Q: The target is a HicB family antitoxin of a type II toxin-antitoxin system from Hyphomicrobiales, possibly just one domain of it.

Target sequence: MSRIEWRQDHVAGVPLNRHVGFVGCIEVGSVAYDGSNRFWIWSTPLQEDAWGYGPTEQAARAALEFWLASWLENFRPFFQADGTPPA

Starting nanobody: QVQLVESGGGLVQAGGSLRLSCAASGSIFSNNAMGWYRQAPGKERELVAAINIRGYPSYADSVKGRFTISRDNAKNTVYLQMNSLKPEDTAVYYCNFLEKITTGGETTYYLYWGKGTPVTVSS

Predicted starting complex, target first:
Amino acid sequence: MSRIEWRQDHVAGVPLNRHVGFVGCIEVGSVAYDGSNRFWIWSTPLQEDAWGYGPTEQAARAALEFWLASWLENFRPFFQADGTPPA
Amino acid sequence: QVQLVESGGGLVQAGGSLRLSCAASGSIFSNNAMGWYRQAPGKERELVAAINIRGYPSYADSVKGRFTISRDNAKNTVYLQMNSLKPEDTAVYYCNFLEKITTGGETTYYLYWGKGTPVTVSS
Repeated sequence: MSRIEWRQDHVAGVPLNRHVGFVGCIEVGSVAYDGSNRFWIWSTPLQEDAWGYGPTEQAARAALEFWLASWLENFRPFFQADGTPPA
Repeated sequence: QVQLVESGGGLVQAGGSLRLSCAASGSIFSNNAMGWYRQAPGKERELVAAINIRGYPSYADSVKGRFTISRDNAKNTVYLQMNSLKPEDTAVYYCNFLEKITTGGETTYYLYWGKGTPVTVSS
């Protein structure tokens, strides 16, 4: 199960073909369909060069999840040996 | 401007392999991704595989396990290794190059296309 909570984006009440992923209250990324070129773009506000495209929404979501897991490993040294946060 | 030069297409028997290459040149922004589409006669163009600047690939279900995309960032070149080819893989294969450009807080994606390289898989 993904730890990312996905929510469909809207403009003026109209649903977009765009889904925004959250961990708690923090936006961690999004996936959006480009209908002209028929692909899905994933991206994240956490790192400008962390983005890509894929043939399906599921592939784009998986790419974001994999990127986020990798990005979070950079913070491993700030956690205690048992995986708990600092005091 | 970006120019894309494809190579490696041709005629191959079913079960065979081909390796496509596509080199990008010109005014290249570092924040890019590359990929391959294909178009069979009478069909719409479909994304086959894509790879971002950090090397993470994505594949269409129809080619998973048979095709491998890779890139050499120093050469701005993307490769598509096509194994276990089937007659239904017959198409013109197009390299694409996607740049993400952010100016003044606005993000724009610019897409460039190669001329295409034909692949024919005979039974």

How does the nanobody sit?

A: All structures and binding effects here are computed, not measured. Numbering runs sequentially along each chain, without an antibody scheme.

The nanobody lies against target strands bearing the aromatic residues F39, W51 and Y53. Its A33, L47, A50, N96 and L98 gather around target Y53, which hydrogen-bonds to N96 and the backbone of G35. Its N31, A33, L98, K100 and Y109 meet target W51. Salt bridges join binder E44 to target R38 and binder R54 to target D49.

Q: What do N96D and Y109L do? In CDR3, N96 hydrogen-bonds to target Y53, and Y109 rests on target I41 and W51.

A: The mutant ranks worse, so the starting design stays. No reliable pose emerges. Aspartate may be costly because it puts a charge in a sheltered spot beside Y53, but the pair doesn't isolate that.

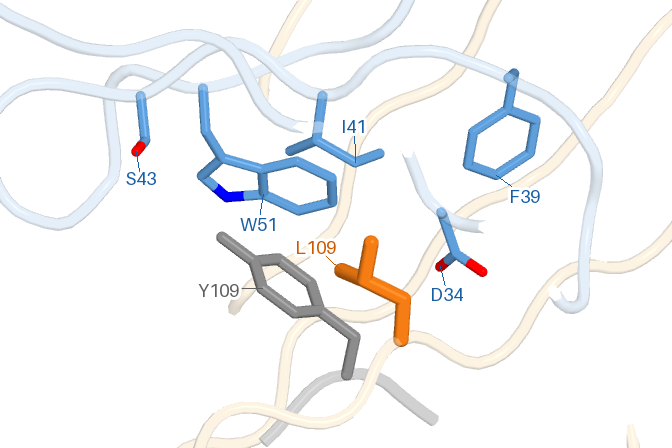
Y109L near target F39, I41 and W51, with the old side chain gray, the new one orange and target residues blue. Each close-up shows one of several predicted models, with close polar atoms joined by dashes; the description keeps to bonds found in a majority of the models.

Q: And P57T with S58T, in CDR2? P57 has no consistent contact, while S58 grazes target Y53, G54, P55 and A59.

A: They are predicted to improve binding, and this becomes the best design so far. T58 hydrogen-bonds to the backbone of target Y53 and packs against Y53 and G54, while T57 brushes target A63. Threonine keeps serine's hydroxyl and adds a methyl, plausibly fitting the strand more snugly, though removing proline could also help.

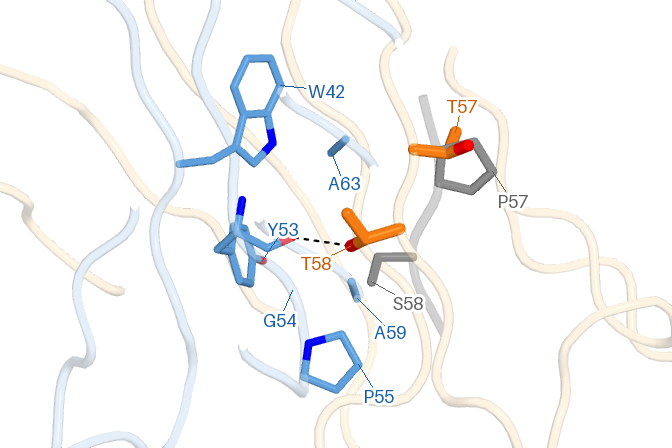
S58T and P57T beside target Y53, G54, P55 and A63.

Q: What about G35S, Y59S, Y109K and L111F? G35's backbone bonds to target Y53, and Y59 skims target P55 and A59. Y109 lies on target I41 and W51, and L111 on target N37.

A: This mutant ranks far worse and is dropped. Its placement is uncertain. Serine may crowd Y53 where glycine left room, but any of the four mutations could contribute.

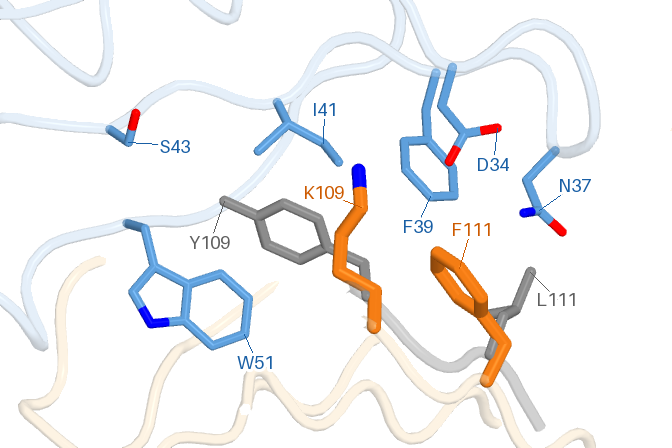
L111F and Y109K near target N37, F39, I41 and W51.

Q: Suppose T58V and Y109F each remove a hydroxyl. T58 bonds to the target's Y53 backbone, and Y109 covers target I41 and W51.

A: The result is a much poorer predicted binder, so neither is kept. F109 retains both partners, but V58 loses the hydrogen bond and only grazes target Y53 and G54. Binder Y37 also loses its bond to target N37, and binder Y56 shifts from target F66 to Q47 and A50. Valine is shaped like threonine, so the missing hydroxyl at 58 is the likelier cause.

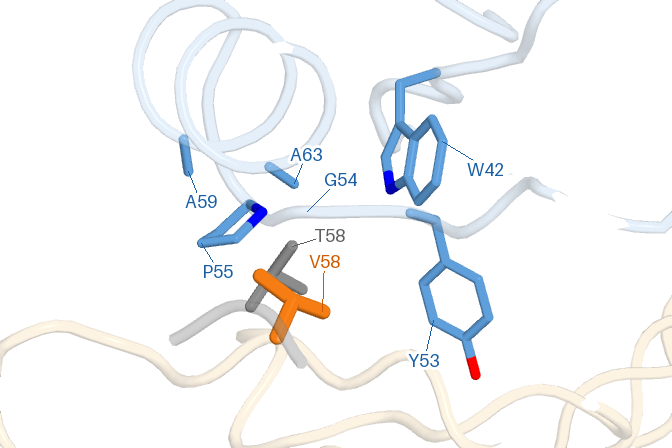
T58V beside target Y53, G54 and P55.

Q: How do F29S, I53Y, E99Q and Y109L fare? Binder F29 has no regular partner, I53 skims target D49, E99 skims target W51, and Y109 still meets target I41 and W51.

A: The mutant ranks better, and all four carry forward. L109 keeps W51 alone, Q99 still skims it, and binder S29 and Y53 make no lasting contact. Binder L111 gains target F39, while K100 loses its bonds to target E48. Removing E99's charge might suit a target with acidic E48 and D49 nearby, but the contacts don't clearly explain the gain. Leucine at 109 is evidently tolerated, which points to N96D as the earlier problem.

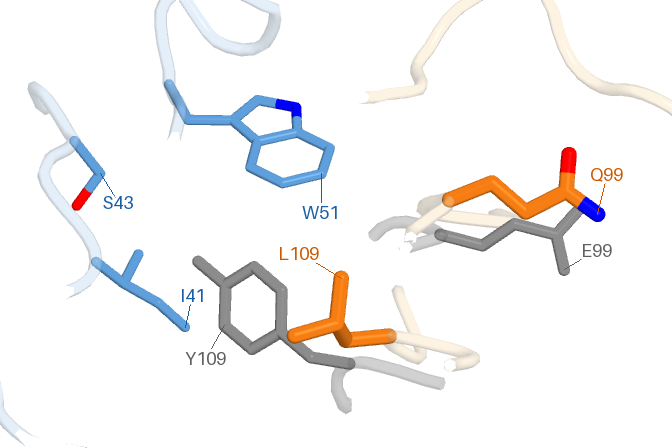
Y109L and E99Q near target I41, S43 and W51.

Q: What happens with I28T and R54G? I28 in CDR1 has no stable contact, and R54 in CDR2 forms the salt bridge with target D49.

A: Binding is predicted to improve, making this the best design so far. Neither new residue holds on to the target. Binder Y56 gains target S70, while N31 loses its packing against target W51. Glycine may let CDR2 settle differently, and an exposed salt bridge is often worth little, though I28T may share the credit.

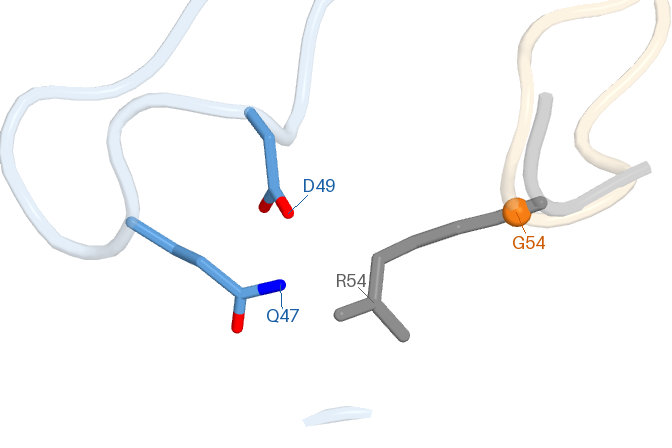
R54G near target Q47 and D49.

Q: Consider A50Y, Y56W, L98F and L109M. Binder A50 touches target Y53, and Y56 nestles against target W42, F66, W67 and S70. L98 spans target F39, W51 and Y53, and L109 meets W51.

A: Together they rank far worse and are discarded. No dependable pose is found. Three positions gain bulk against the target's aromatic rings, so crowding is a reasonable guess.

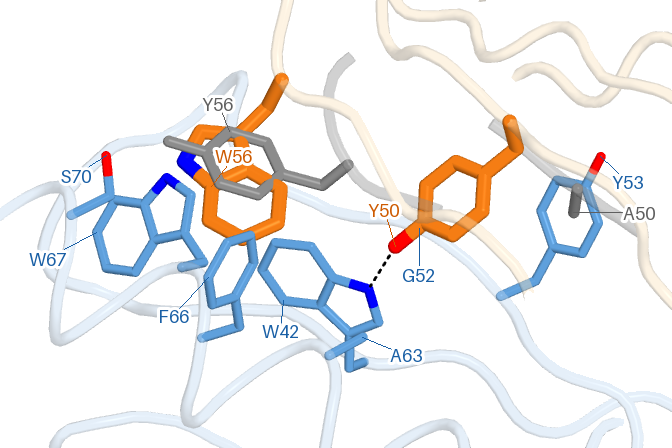
Y56W and A50Y among target W42, Y53, F66, W67 and S70.

Q: And A33V with A50H? Both binder alanines contact target Y53, and A33 also touches target W51.

A: These are predicted to impair binding severely, so the alanines stay. The model cannot place the mutant with confidence. Small side chains probably leave room for the target's rings, which would fit the result with A50Y too.

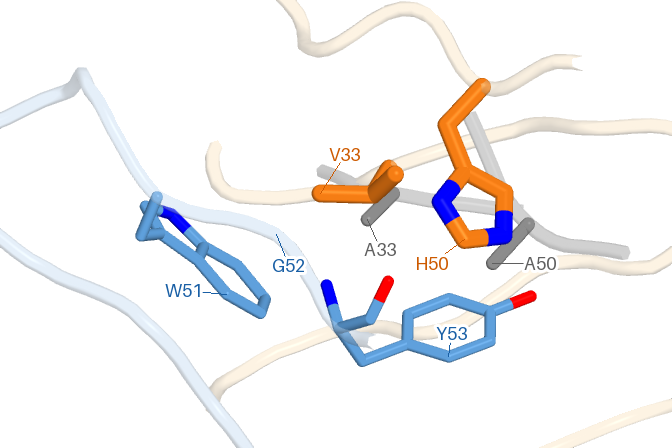
A33V and A50H beside target W51, G52 and Y53.

Q: What of L98R and L111F? L98 sits among target F39, W51 and Y53, and L111 now reaches target N37 and F39.

A: The mutant is a far poorer predicted binder and is set aside. It has no convincing pose. Arginine would bring a long, charged side chain into a hydrophobic cluster, although L111F also appeared in an earlier mutant that ranked far worse.

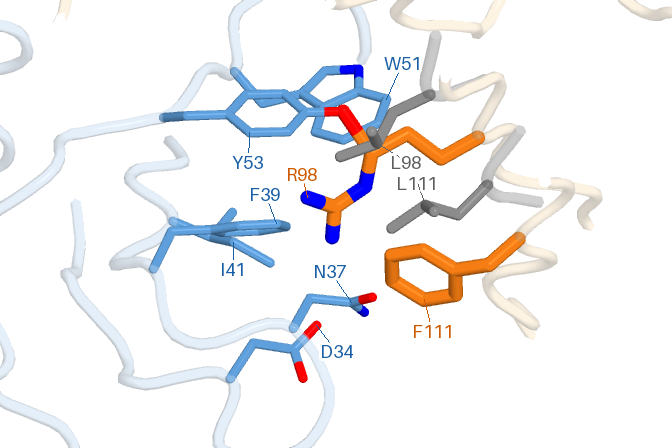
L98R and L111F near target N37, F39, W51 and Y53.

Q: How about Y59F and T107Y? Binder Y59 lightly touches target P55 and A59, and T107 has no consistent partner.

A: The ranking is about the same, and the best design so far stands. F59 keeps the light contacts, and Y107 finds none. Binder K100 and T102 regain bonds to target E48 without apparent benefit, suggesting that these edge interactions add little.

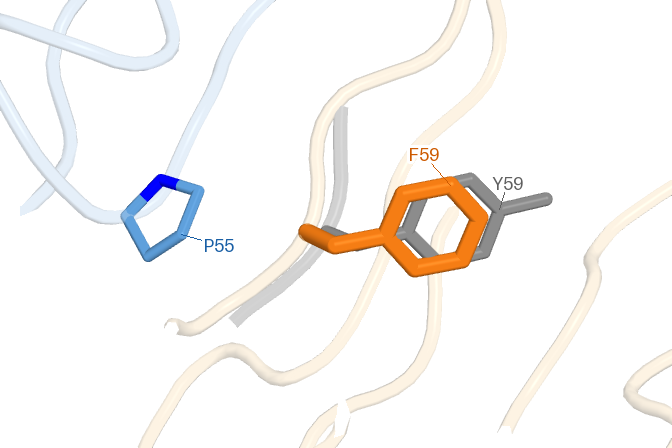
Y59F beside target P55.

Q: Take M34L, Y56I, Y59L and K100M. M34 grazes target Y53, and Y59 grazes target P55 and A59. Y56 lies against target W42, F66, W67 and S70, and K100 against target W51.

A: This combination ranks far worse and isn't kept. The nanobody adopts another pose, with I56 on target R76, M100 on target A69, L72 and E73, and L59 brushing target E48. L34 has no lasting contact. Losing Y56's ring may remove an anchor, but the four mutations cannot be separated.

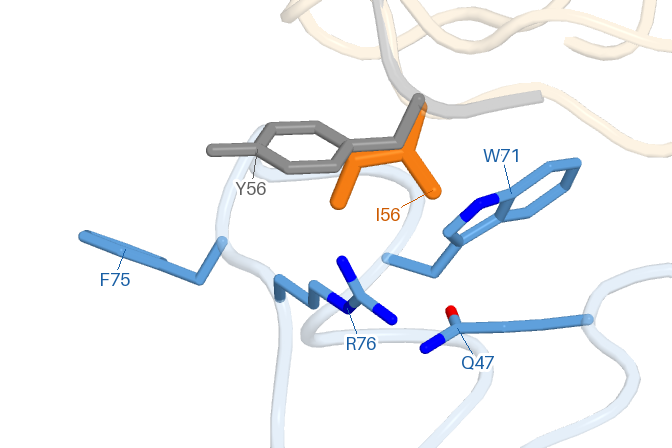
Y56I near target Q47, W71, F75 and R76, with the earlier binder overlaid on the mutant's pose.

Q: What do T57Y and Y59W do? Binder T57 just reaches target A63, and Y59 just reaches target P55 and A59.

A: Predicted binding is essentially unchanged, so neither is adopted. Both new rings make the same faint contacts, and binder N52 loses its packing against target W51. These positions seem to lie at the rim, with space for extra bulk.

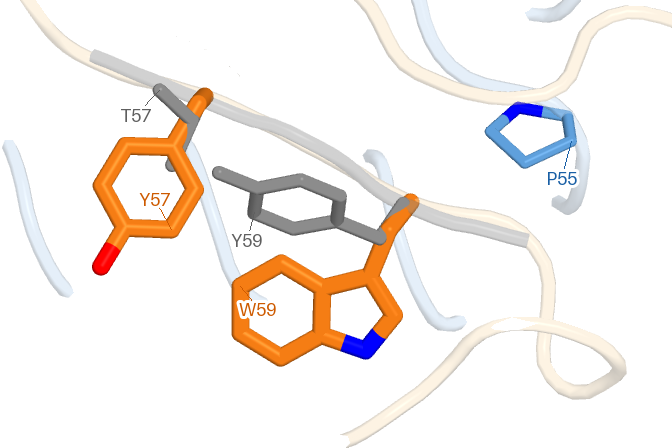
Y59W and T57Y near target P55.

Q: And N31G, Y56W, L98Q and L109H? N31 touches target D49 and hydrogen-bonds to target W51. Y56 meets target W42, F66, W67 and S70, L98 meets target F39, W51 and Y53, and L109 meets W51.

A: They are predicted to impair binding greatly and are left behind. The pose is unresolved. Three of W51's partners vanish or turn polar at once, which could undo that patch, and Y56W may add to the cost.

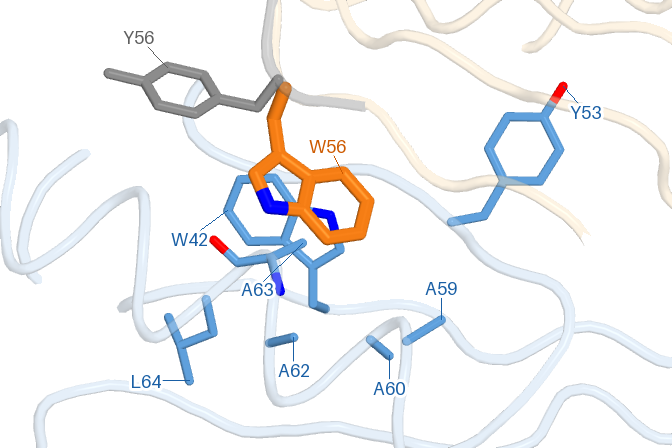
Y56W near target W42, Y53 and A63, with the mutant overlaid on the earlier design's pose.

Q: What about Y59M and L111I? Y59 skims target P55 and A59, while L111 rests on target N37 and F39.

A: The mutant ranks about level with the best design so far, which stays. M59 skims the same residues, and I111 keeps F39 but loses N37. A similarly sized aliphatic residue against F39 appears to be enough.

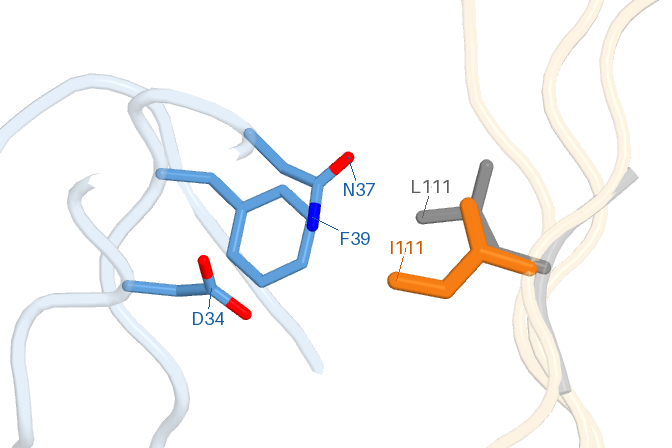
L111I near target N37 and F39.

Q: How do N32D and L98I fare? N32 in CDR1 brushes target W51, and L98 contacts target F39, W51 and Y53.

A: The pair ranks far worse and is dropped. Both new residues keep the old partners, but binder N52 trades its bond to the target's W51 backbone for one to W42, and binder Y56 loses W42. Isoleucine's earlier branch may disturb the fit, or aspartate may be unwelcome near the target's acidic loop. The contacts don't settle which.

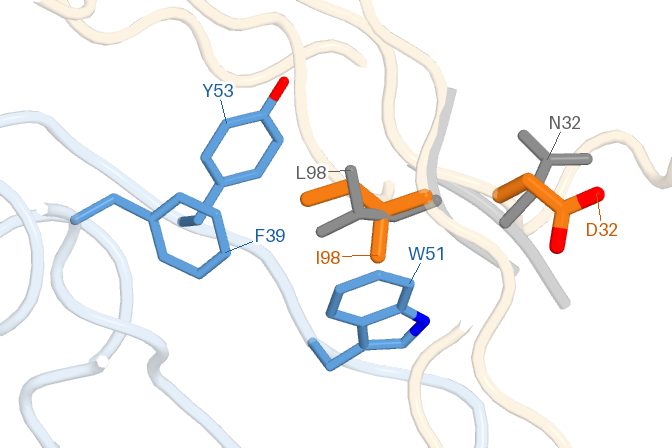
L98I and N32D near target F39, W51 and Y53.

Q: What happens with L109V and L111W? L109 leans on target W51, and L111 on target N37 and F39.

A: This is a much poorer predicted binder, so both leucines remain. V109 no longer holds W51, and W111 keeps only N37. Valine seems too short and tryptophan too bulky, leaving both target rings less covered.

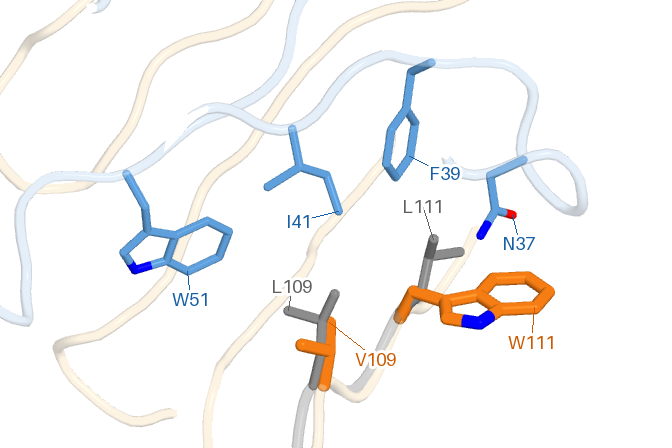
L111W and L109V near target N37, F39, I41 and W51.

Q: And N52I with N96I? Binder N52 packs against target W51 and bonds to its backbone, while N96 packs against and bonds to target Y53.

A: The mutant ranks far worse and is discarded. No trustworthy pose results. Isoleucine's side chain cannot hydrogen-bond, so polar target groups could be buried without partners.

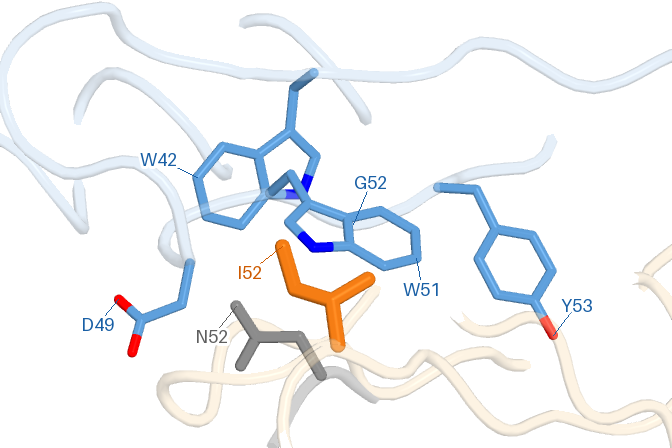
N52I near target W42, W51 and Y53, with the mutant overlaid on the earlier design's pose.

Q: What do N52Y and L111K do? N52 has its contact and backbone bond with target W51, and L111 lies on target N37 and F39.

A: A large loss of binding is predicted, and neither is kept. The mutant's position is uncertain. Tyrosine may be too large to replace asparagine's short link to the strand, and lysine would put a charge beside F39.

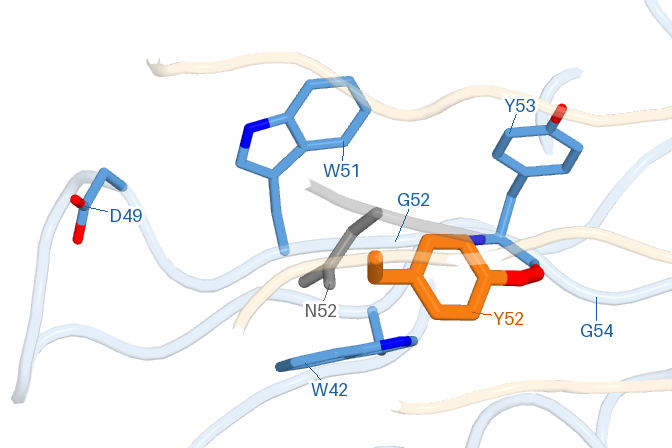
N52Y beside target W42, D49, W51 and Y53.

Q: Which design comes out best overall?

A: The one carrying I28T, F29S, I53Y, R54G, P57T, S58T, E99Q and Y109L. It ranks far better than the start, and its predicted interface is moderately confident.

Final sequence: QVQLVESGGGLVQAGGSLRLSCAASGSTSSNNAMGWYRQAPGKERELVAAINYGGYTTYADSVKGRFTISRDNAKNTVYLQMNSLKPEDTAVYYCNFLQKITTGGETTLYLYWGKGTPVTVSS

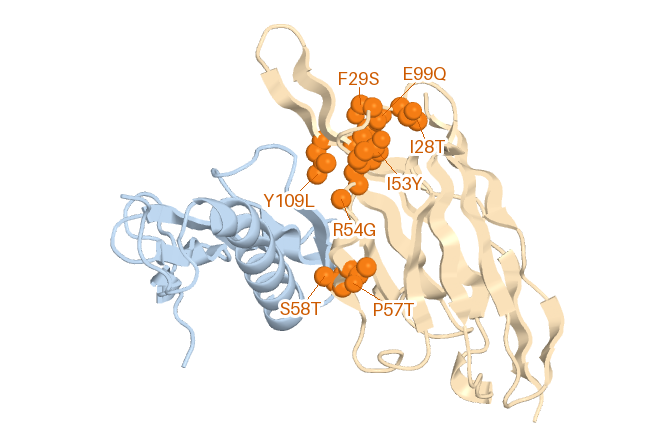
The final complex, with the target pale blue, the binder pale orange and side chains that differ from the start as orange spheres.

Q: What does this target want from a binder?

A: The predictions favor a close fit around target F39, W51 and Y53, though every mutant changes several positions, so single assignments are inferences. On the binder, that means small residues at 33, 35 and 50, leucine at 98 and 109, and leucine or isoleucine at 111. Hydrogen bonds from N52, T58 and N96 appear to secure the target's W51 to Y53 strand, while Y56 covers target W42, F66, W67 and S70.

Binder positions 57, 59 and 107 tolerate variety, and the salt bridges to target E48 and D49 look dispensable. The predictions disfavor extra bulk or charge against the aromatic patch, and replacing the hydrogen-bonding side chains with purely hydrophobic ones.